Q: What surface of the target does the binder cover?

A: The target is a response regulator receiver protein from Kutzneria sp., or possibly one domain of it. The modelled site is a mostly helical surface in the second half of the chain, along with nearby loops. Every structure here is computed, and every effect on binding is a prediction from the modelled interface, not a measurement.

Q: The target sequence is: MFSYGTHGFQEIDAQFLLLYTLVAQSALQSVGRARMAEEQIEQLRAAMESRAVIEQAKGILMAVRGLTDDQAFQELVAQSQRDNVKLRTVARRFVAMATGRVPGAKAGEGQ

The starting binder, a nanobody of 113 residues, is: QVQLQESGGGLVQAGGSLRLSCAASGNTLSIYGMGWYRQAPGKEREFVAAILGPVFTNYADSVKGRFTISRDNAKNTVYLQMNSLKPEDTAVYYCASYLTRYWGQGTQVTVSS

Predicted starting complex, target first:
């Protein structure tokens, strides 16, 4: 039985609220997928940058010390192991000096 | 672990000169890639100069022609000769090698007008 009075209008308002909720839920799911895609892109960019900076450091070592590609890589690895510092960090610092950028050393410790 | 010690800062009049020293102890390879950086109060640390290998040097545009970086292998020390100093060169100066994990205390350079 239909109610054409106030109840009919209130049921239409409930239908709009339900529809709005479903649209909002779908929008939230879309935001979540976009965030996961952005995270994947950032992870790929970080990996590409890490490989790139190591290759750049190797190239500089080859030029300034006359090392082969293999020798330059082993020098970076040896420095990384000796100081217990990630290879990427060693390479980044070397490249930063060559390109006039500030390396990512922590302030105030000096040790 | 590499240890670096900055020295040679002080108060100087504009147009004057100072020579900073960065003495390295331990690993002699640390002077193979060494740089100078500076930080003025309220500003970010910035690059000044670097020396890599026997001949490669690099300078910030703001100091080209006025500053000279050099290395003395026998003393395991890198120098920064600063000429024609300007008030905007006032900062704490730090040295670092490509092996440096932490910044030191630095050496204060103050250029009065």
């Amino acid at each position: 039985m239909f109610s054409y009075g106030t109840h009919g209008f209130q049921e239409i308002d409930a239908q709009f609220l339900l529809l709005y909720t479903l649209v909002a839920q779908s929008a939230l799911q879309s935001v979540g997928r976009a965030r996961m895609a952005e995270e994947q892109i950032e992870q790929l960019r970080a990996a590409m940058e890490s490989r790139a900076v190591i290759e750049q450091a190797k190239g500089i070592l080859m030029a300034v010390r006359g090392l082969t590609d293999d020798q330059a890589f082993q020098e970076l690895v040896a420095q990384s192991q000796r100081d217990n510092v990630k290879l990427r960090t060693v390479a980044r610092r070397f490249v930063a000096m060559a390109t006039g950028r500030v390396p990512g050393a922590k302030a105030g410790e000096g040790q | 672990q590499v240890q670096l010690q900055e020295s040679g800062g002080g108060l100087v009049q504009a147009g004057g000169s100072l020579r900073l020293s960065c003495a390295a102890s331990g690993n002699t390879l640390s002077i193979y890639g060494m740089g100078w950086y500076r930080q003025a109060p309220g500003k970010e640390r910035e690059f000044v100069a670097a020396i890599l290998g026997p001949v490669f040097t690099n300078y910030a545009d703001s100091v080209k022609g006025r500053f000279t970086i050099s290395r003395d292998n026998a003393k395991n020390t890198v120098y920064l000769q600063m000429n024609s100093l300007k008030p905007e060169d006032t900062a704490v100066y730090y040295c670092a090698s490509y092996l440096t994990r932490y910044w030191g205390q630095g050496t204060q350079v103050t250029v009065s007008s």

How are the residues numbered?

A: Sequentially along each chain, without antibody numbering. Swapped residues are always the binder's, and the partners they touch are the target's. Each candidate is built on the baseline, the best design so far, and compared with it. The start has no reliable pose, so its contacts are unknown.

Q: The first candidate combines Y32→R, A50→E and Y102→H, one in each CDR. Is predicted binding better after these swaps, or not?

A: Not. It's worse. The binder still has no dependable placement, so contacts offer no explanation, and no single swap can be blamed.

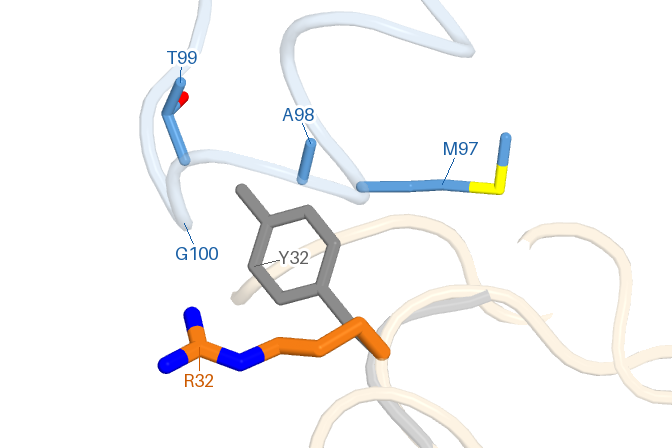
Y32→R near target M97, A98, T99 and G100, with the old binder laid onto the new pose; the old side chain is gray, the new one orange and the target blue. Dashes in these pictures mark polar contacts in a single prediction; the discussion ignores those that don't recur across predictions.

Q: Does R101→G, at a CDR3 position with no known partners, weaken predicted binding?

A: Yes, it does. Glycine removes a charge and loosens the backbone, but without a trustworthy pose it is unclear whether either matters.

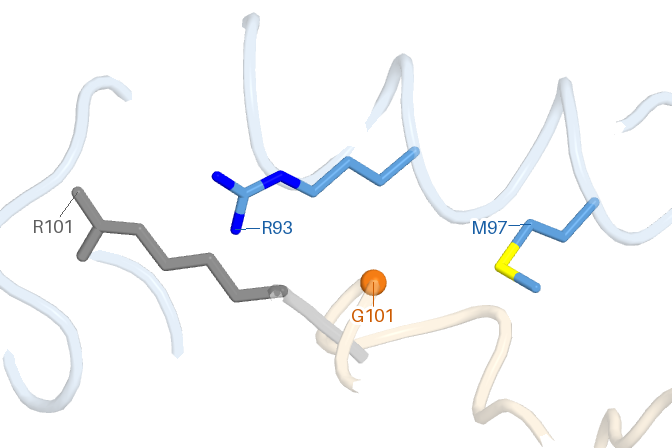
R101→G near target R93 and M97, with the old binder laid onto the new pose.

Q: The contacts of L52 in CDR2 are also unknown. Could L52→I give the binder a tighter hold?

A: No, the predicted hold stays similar, and the pose remains uncertain. The two side chains match in size and greasiness, which may be why.

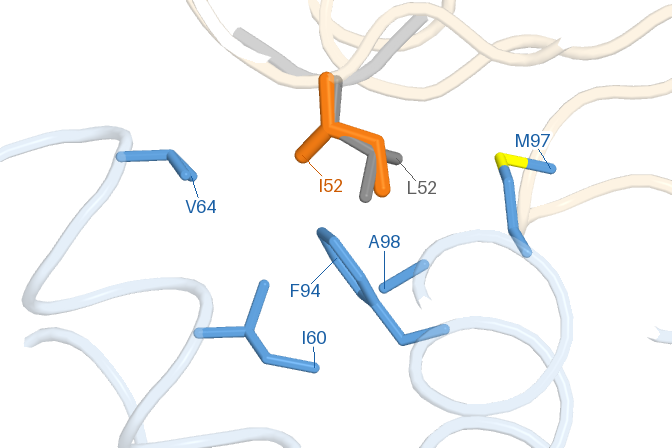
L52→I with target I60, V64, F94, M97 and A98.

Q: Y32 in CDR1 has no assigned partners either. Is predicted binding better after Y32→H, or not?

A: Not better; about unchanged. The smaller, more polar ring leaves the placement unresolved, and the start remains the baseline.

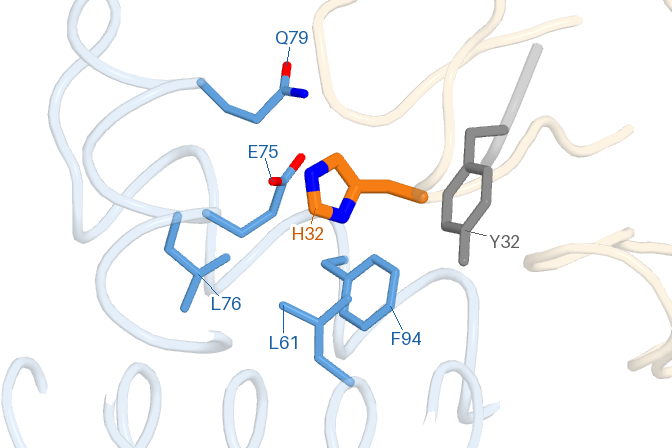
Y32→H near target L61, E75, L76, Q79 and F94, with the old binder laid onto the new pose.

Q: Does G53→S, at another CDR2 position without known contacts, weaken binding?

A: No, it is predicted to strengthen it. A credible pose appears, with S53 resting against the target's R65. Serine may steady the loop while offering a small polar group to the surface. This becomes the baseline.

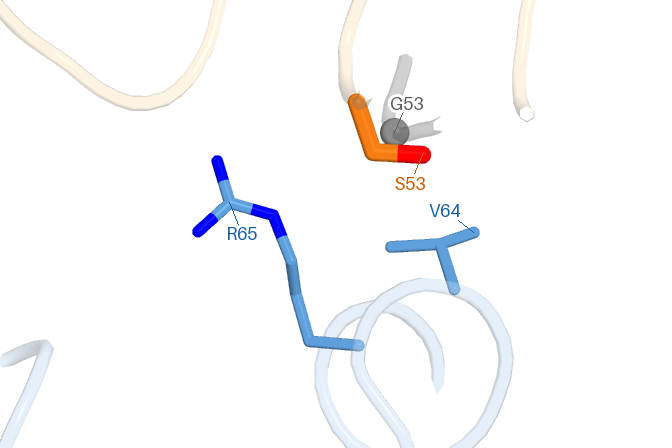
G53→S with target V64 and R65.

Q: The binder's L52 now lies against the target's M97 and A98. Could L52→E tighten the hold?

A: No, the model gives a far looser hold and no reliable pose. A carboxylate is probably costly to bury against these nonpolar residues, whereas the earlier isoleucine kept the position hydrophobic.

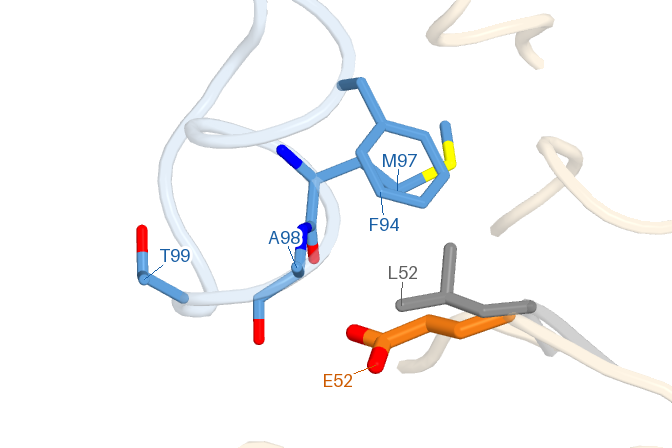
L52→E near target F94, M97, A98 and T99, with the variant laid onto the earlier pose.

Q: Next come G33→A, V55→S and Y98→F. G33 grazes the target's M97, V55 grazes V64, and Y98 sits against V90, R93, F94 and M97. Is predicted binding better, or not?

A: Better, yes. A33 meets F94, S55 still brushes V64, and F98 keeps the tyrosine's partners while adding Q79. The backbone of binder I31 also hydrogen-bonds to Q79. An added methyl and a ring without a hydroxyl plausibly suit this greasy patch, though the credit can't be divided. All three swaps join the baseline.

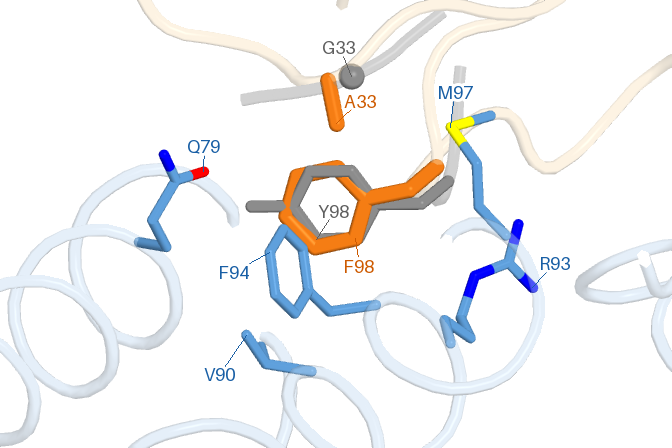
Y98→F and G33→A with target Q79, V90, R93, F94 and M97.

Q: T100 in CDR3 makes a backbone hydrogen bond with the target's R93. Does T100→A weaken predicted binding?

A: Yes, it does. A100 only skims R93, and binder L99 leaves V90. Framework Y37 gains a hydrogen bond to the backbone of target R101, and framework W103 meets target P103, but that apparently doesn't compensate. Alanine can make the same backbone bond, so its loss suggests a shift of the loop.

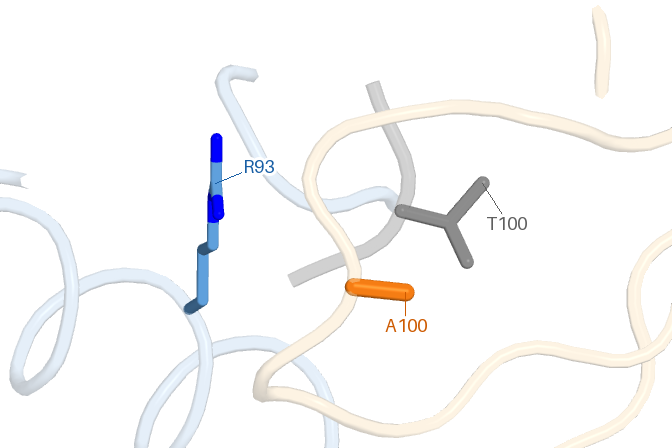
T100→A with target R93.

Q: S53 nestles against the target's V64 and hydrogen-bonds to its backbone. Could S53→L give a tighter hold?

A: No, a much looser one is predicted, and the pose becomes uncertain. Leucine has no hydroxyl for that bond and may be too large for a spot so near the target's main chain.

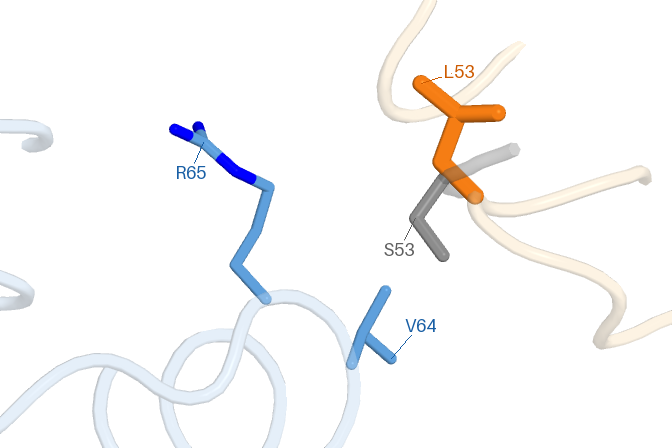
S53→L with target V64 and R65.

Q: Take M34→Y, G35→W and L99→W together. M34 and G35 lightly touch the target's M97, while L99 leans on D83 and V90. Is predicted binding better, or not?

A: Not. It's far worse, with no convincing placement. So much aromatic bulk could crowd the interface or disturb the nanobody's own fold, but the swaps can't be separated.

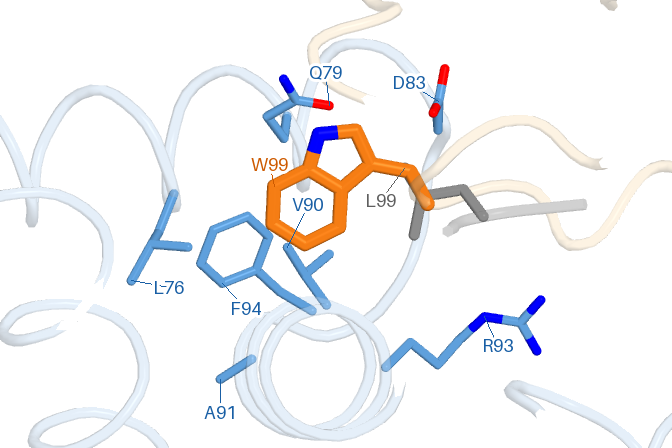
L99→W near target L76, Q79, D83, V90, A91, R93 and F94, with the variant laid onto the earlier pose.

Q: Binder Y32 hydrogen-bonds to the target's D83, binder R101 brushes R93 and Q111, and Y102 has no lasting partner. Do Y32→R, R101→S and Y102→F weaken binding?

A: Yes, in the prediction they do. R32 forms a salt bridge with E75 but sits near the positive R65. S101 and F102 behave much like their predecessors. Binder Y37 bonds to the backbone of target R101 and L99 reaches Q79, while I31 loses its bond to Q79 and L52 leaves V64. Repulsion and these losses may outweigh the gains.

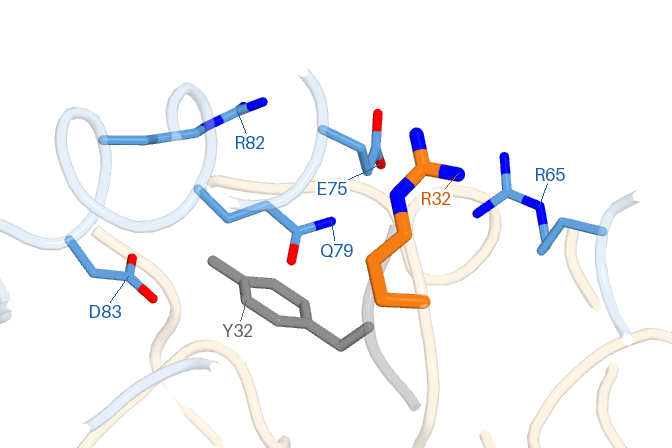
Y32→R with target R65, E75, Q79, R82 and D83.

Q: Now consider L29→S, Y32→L and T100→A. L29 has no regular partner, Y32 bonds to the target's D83, and the T100 backbone bonds to R93. Could these tighten the hold?

A: Yes, a tighter hold is predicted, and all three are carried forward. L32 tucks against L61, E75, Q79 and F94, with backbone hydrogen bonds to R65 and Q79. S29 stays free, and A100 keeps the R93 bond this time. Binder A33 gains M97, L99 gains Q79, and L52 trades V64 for F94, while the I31 bond to Q79 goes.

Leucine filling a partly hydrophobic hollow is a plausible reason, though that swap isn't isolated. T100→A fared worse alone, so it may depend on its neighbours or simply be a passenger.

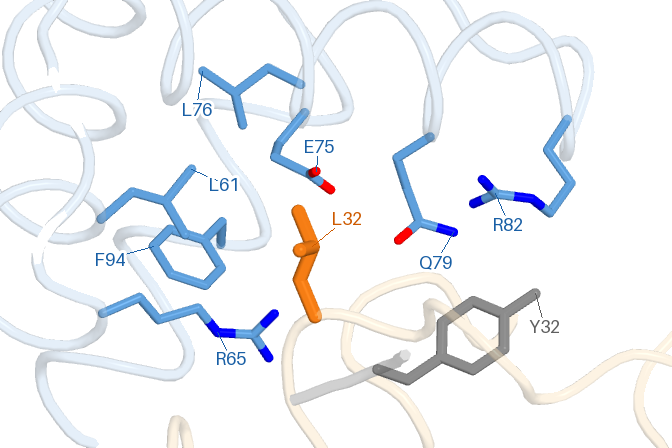
Y32→L with target L61, R65, E75, L76, Q79, R82 and F94.

Q: T28 in CDR1 makes no consistent contact with the target. Is predicted binding better after T28→I, or not?

A: Better, yes, so I28 enters the baseline. It has no steady partner either, but binder S30 now rests on the target's R82 and L52 regains V64. The effect may be indirect, through the loop's shape; the residue's own contacts don't explain it.

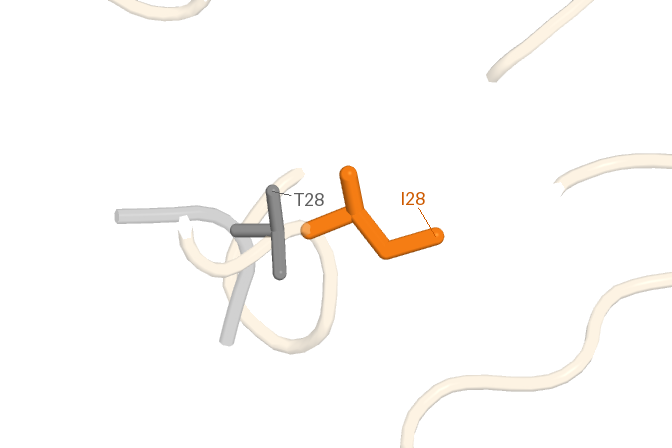
T28→I, with no target residue close enough to be drawn.

Q: L32 fits against the target's L61, E75, Q79 and F94, and its backbone bonds to R65 and Q79. Does L32→R weaken predicted binding?

A: Yes, greatly. R32 merely grazes R65. Binder S30 loses its backbone bond to R82, A33 leaves M97, and S53 loses its bond to V64. A long, positive side chain probably fits poorly in this hollow beside R65, consistent with the earlier candidates carrying arginine here.

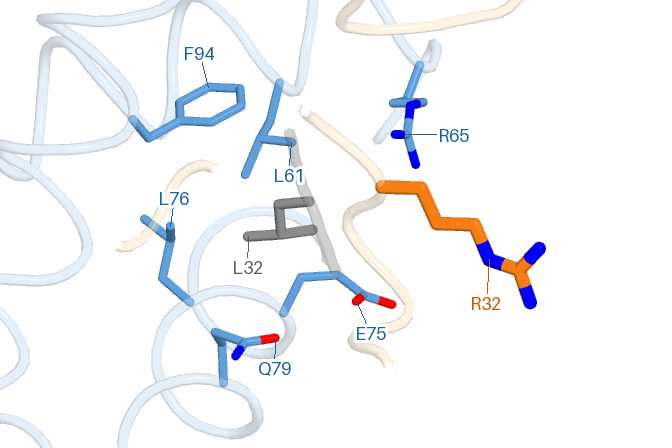
L32→R with target L61, R65, E75, L76, Q79 and F94.

Q: F56 covers the target's V64. F98 lies against Q79, V90, R93, F94 and M97, with a backbone bond to R93, and L99 meets Q79, D83, V90 and R93. Could F56→R, F98→W and L99→G tighten the hold?

A: No, the computed hold is far looser. R56 still meets V64, but W98 reaches L76 and loses R93, and G99 retains only glancing contacts. Binder L32 also parts from Q79 and F94. The larger ring and the missing leucine could both contribute.

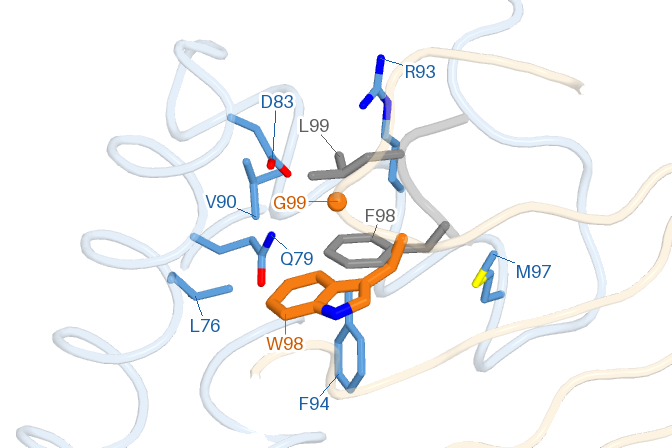
F98→W and L99→G with target L76, Q79, D83, V90, R93, F94 and M97.

Q: A33 sits against the target's F94 and M97, S53 bonds to the V64 backbone, and F98 occupies that same patch around V90 and F94. Is predicted binding better after A33→V, S53→K and F98→L, or not?

A: Not. It's much worse, and no dependable pose survives. Lysine at 53 is suspect, being large and positive near the target's R65, and leucine there was already unfavorable. Crowding at 33 or losing the ring at 98 could matter too.

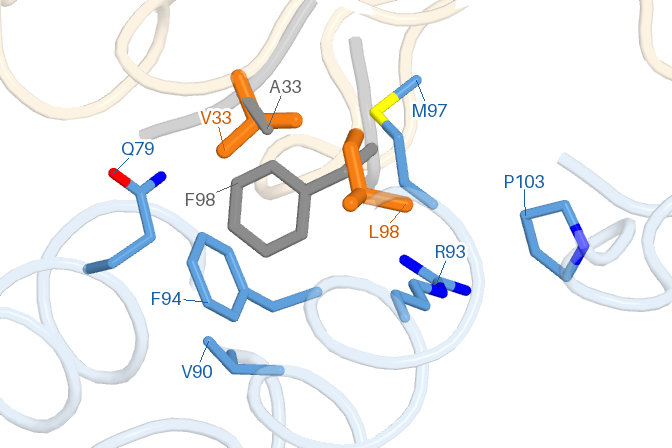
F98→L and A33→V with target Q79, V90, R93, F94, M97 and P103.

Q: Does F98→W alone weaken binding, starting from those same phenylalanine contacts?

A: Yes, the predicted drop is large. W98 keeps Q79, V90 and F94 and adds L76, but loses R93 and M97. In CDR1, S30 leaves R82 and L32 loses its backbone bond to Q79. The bigger ring seems to displace the neighbouring loop, and this swap could by itself account for much of the earlier loss with W98.

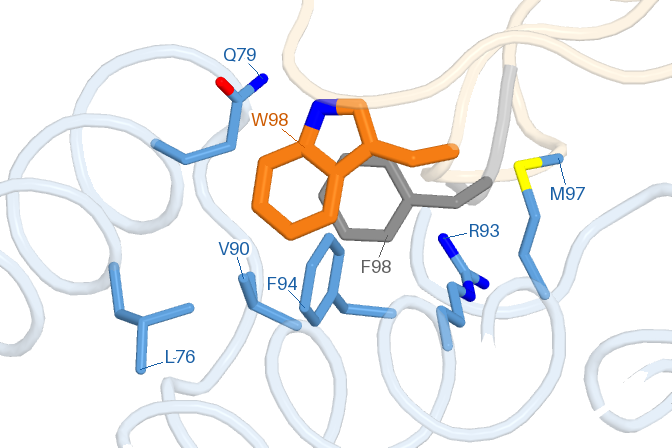
F98→W with target L76, Q79, V90, R93, F94 and M97.

Q: S30 rests on and hydrogen-bonds to the target's R82, A33 meets F94 and M97, and L99 spans Q79, D83, V90 and R93. Could S30→Q, A33→T and L99→D give a tighter hold?

A: No, a far looser one is expected. T33 keeps alanine's partners and adds a hydrogen bond to R65, and D99 makes a salt bridge with R82 and a backbone bond to Q79. But Q30 has no stable contact, and binder L32 loses L61, E75 and its Q79 bond. The new polar links apparently can't replace the lost fit, whichever swap is responsible.

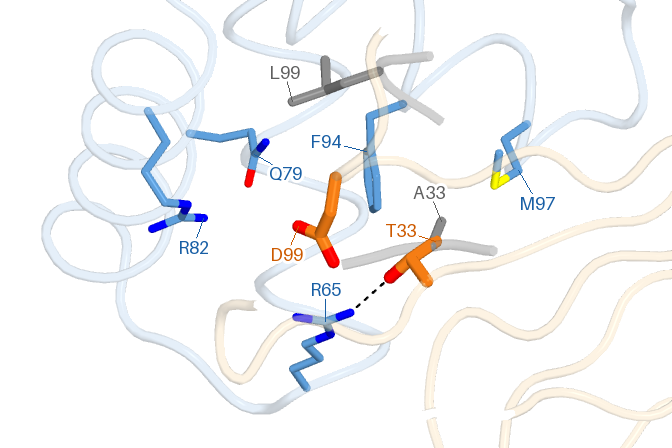
L99→D and A33→T near target R65, Q79, R82, F94 and M97, with the old binder laid onto the new pose.

Q: N58 in CDR2 hydrogen-bonds to the backbone of the target's A98. Is predicted binding better after N58→D, or not?

A: Not. It's far worse, and the placement becomes unreliable. Asparagine can donate a hydrogen bond to a backbone carbonyl. Aspartate, though nearly the same shape, ordinarily can't, and its charge would likely repel that oxygen.

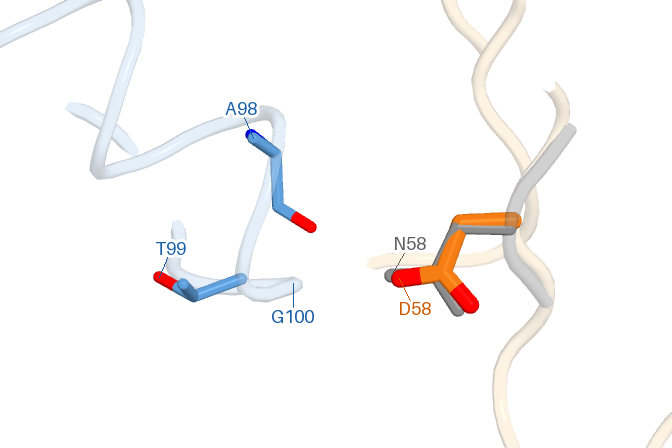
N58→D near target A98, T99 and G100, with the variant laid onto the earlier pose.

Q: Which design is best overall?

A: The one carrying T28→I, L29→S, Y32→L, G33→A, G53→S, V55→S, Y98→F and T100→A. Its predicted binding is far better than the start's, though confidence in the interface is only moderate.

Its sequence is: QVQLQESGGGLVQAGGSLRLSCAASGNISSILAMGWYRQAPGKEREFVAAILSPSFTNYADSVKGRFTISRDNAKNTVYLQMNSLKPEDTAVYYCASFLARYWGQGTQVTVSS

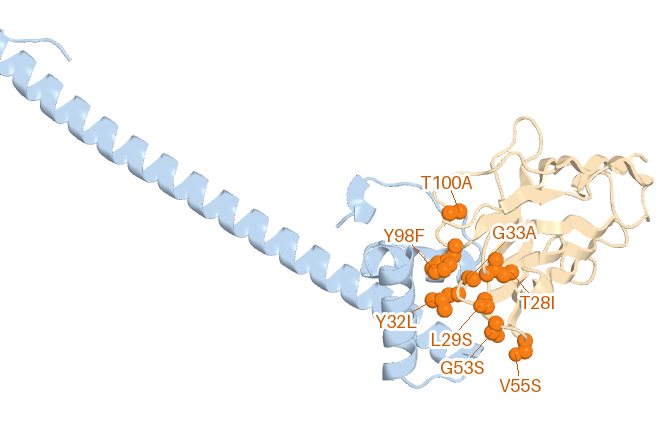
The whole final complex, with the target pale blue, the binder pale orange and the side chains that differ from the start as orange spheres.

Q: What does this target want from a binder?

A: The predictions favor closely fitted nonpolar side chains around the target's F94 and M97. On the binder, that means leucine at 32, alanine at 33 and phenylalanine at 98, flanked by leucine at 99 against V90 and a hydrophobic residue at 52 against V64 and A98. F56 also covers V64, while framework Y37, F47 and W103 meet the target's loop from G100 to P103.

Around this core, they favor small, neutral hydrogen-bonding residues: serine at 53 and asparagine at 58 for the target's backbone, and serine at 30 for R82. The support is firmest at 53 and 58, which were changed alone.

They argue against arginine at 32, acids at 52 or 58, bulk at 53 and tryptophan at 98. A new salt bridge is not enough on its own, since the candidates that gain one while losing neighbouring contacts are predicted to bind worse.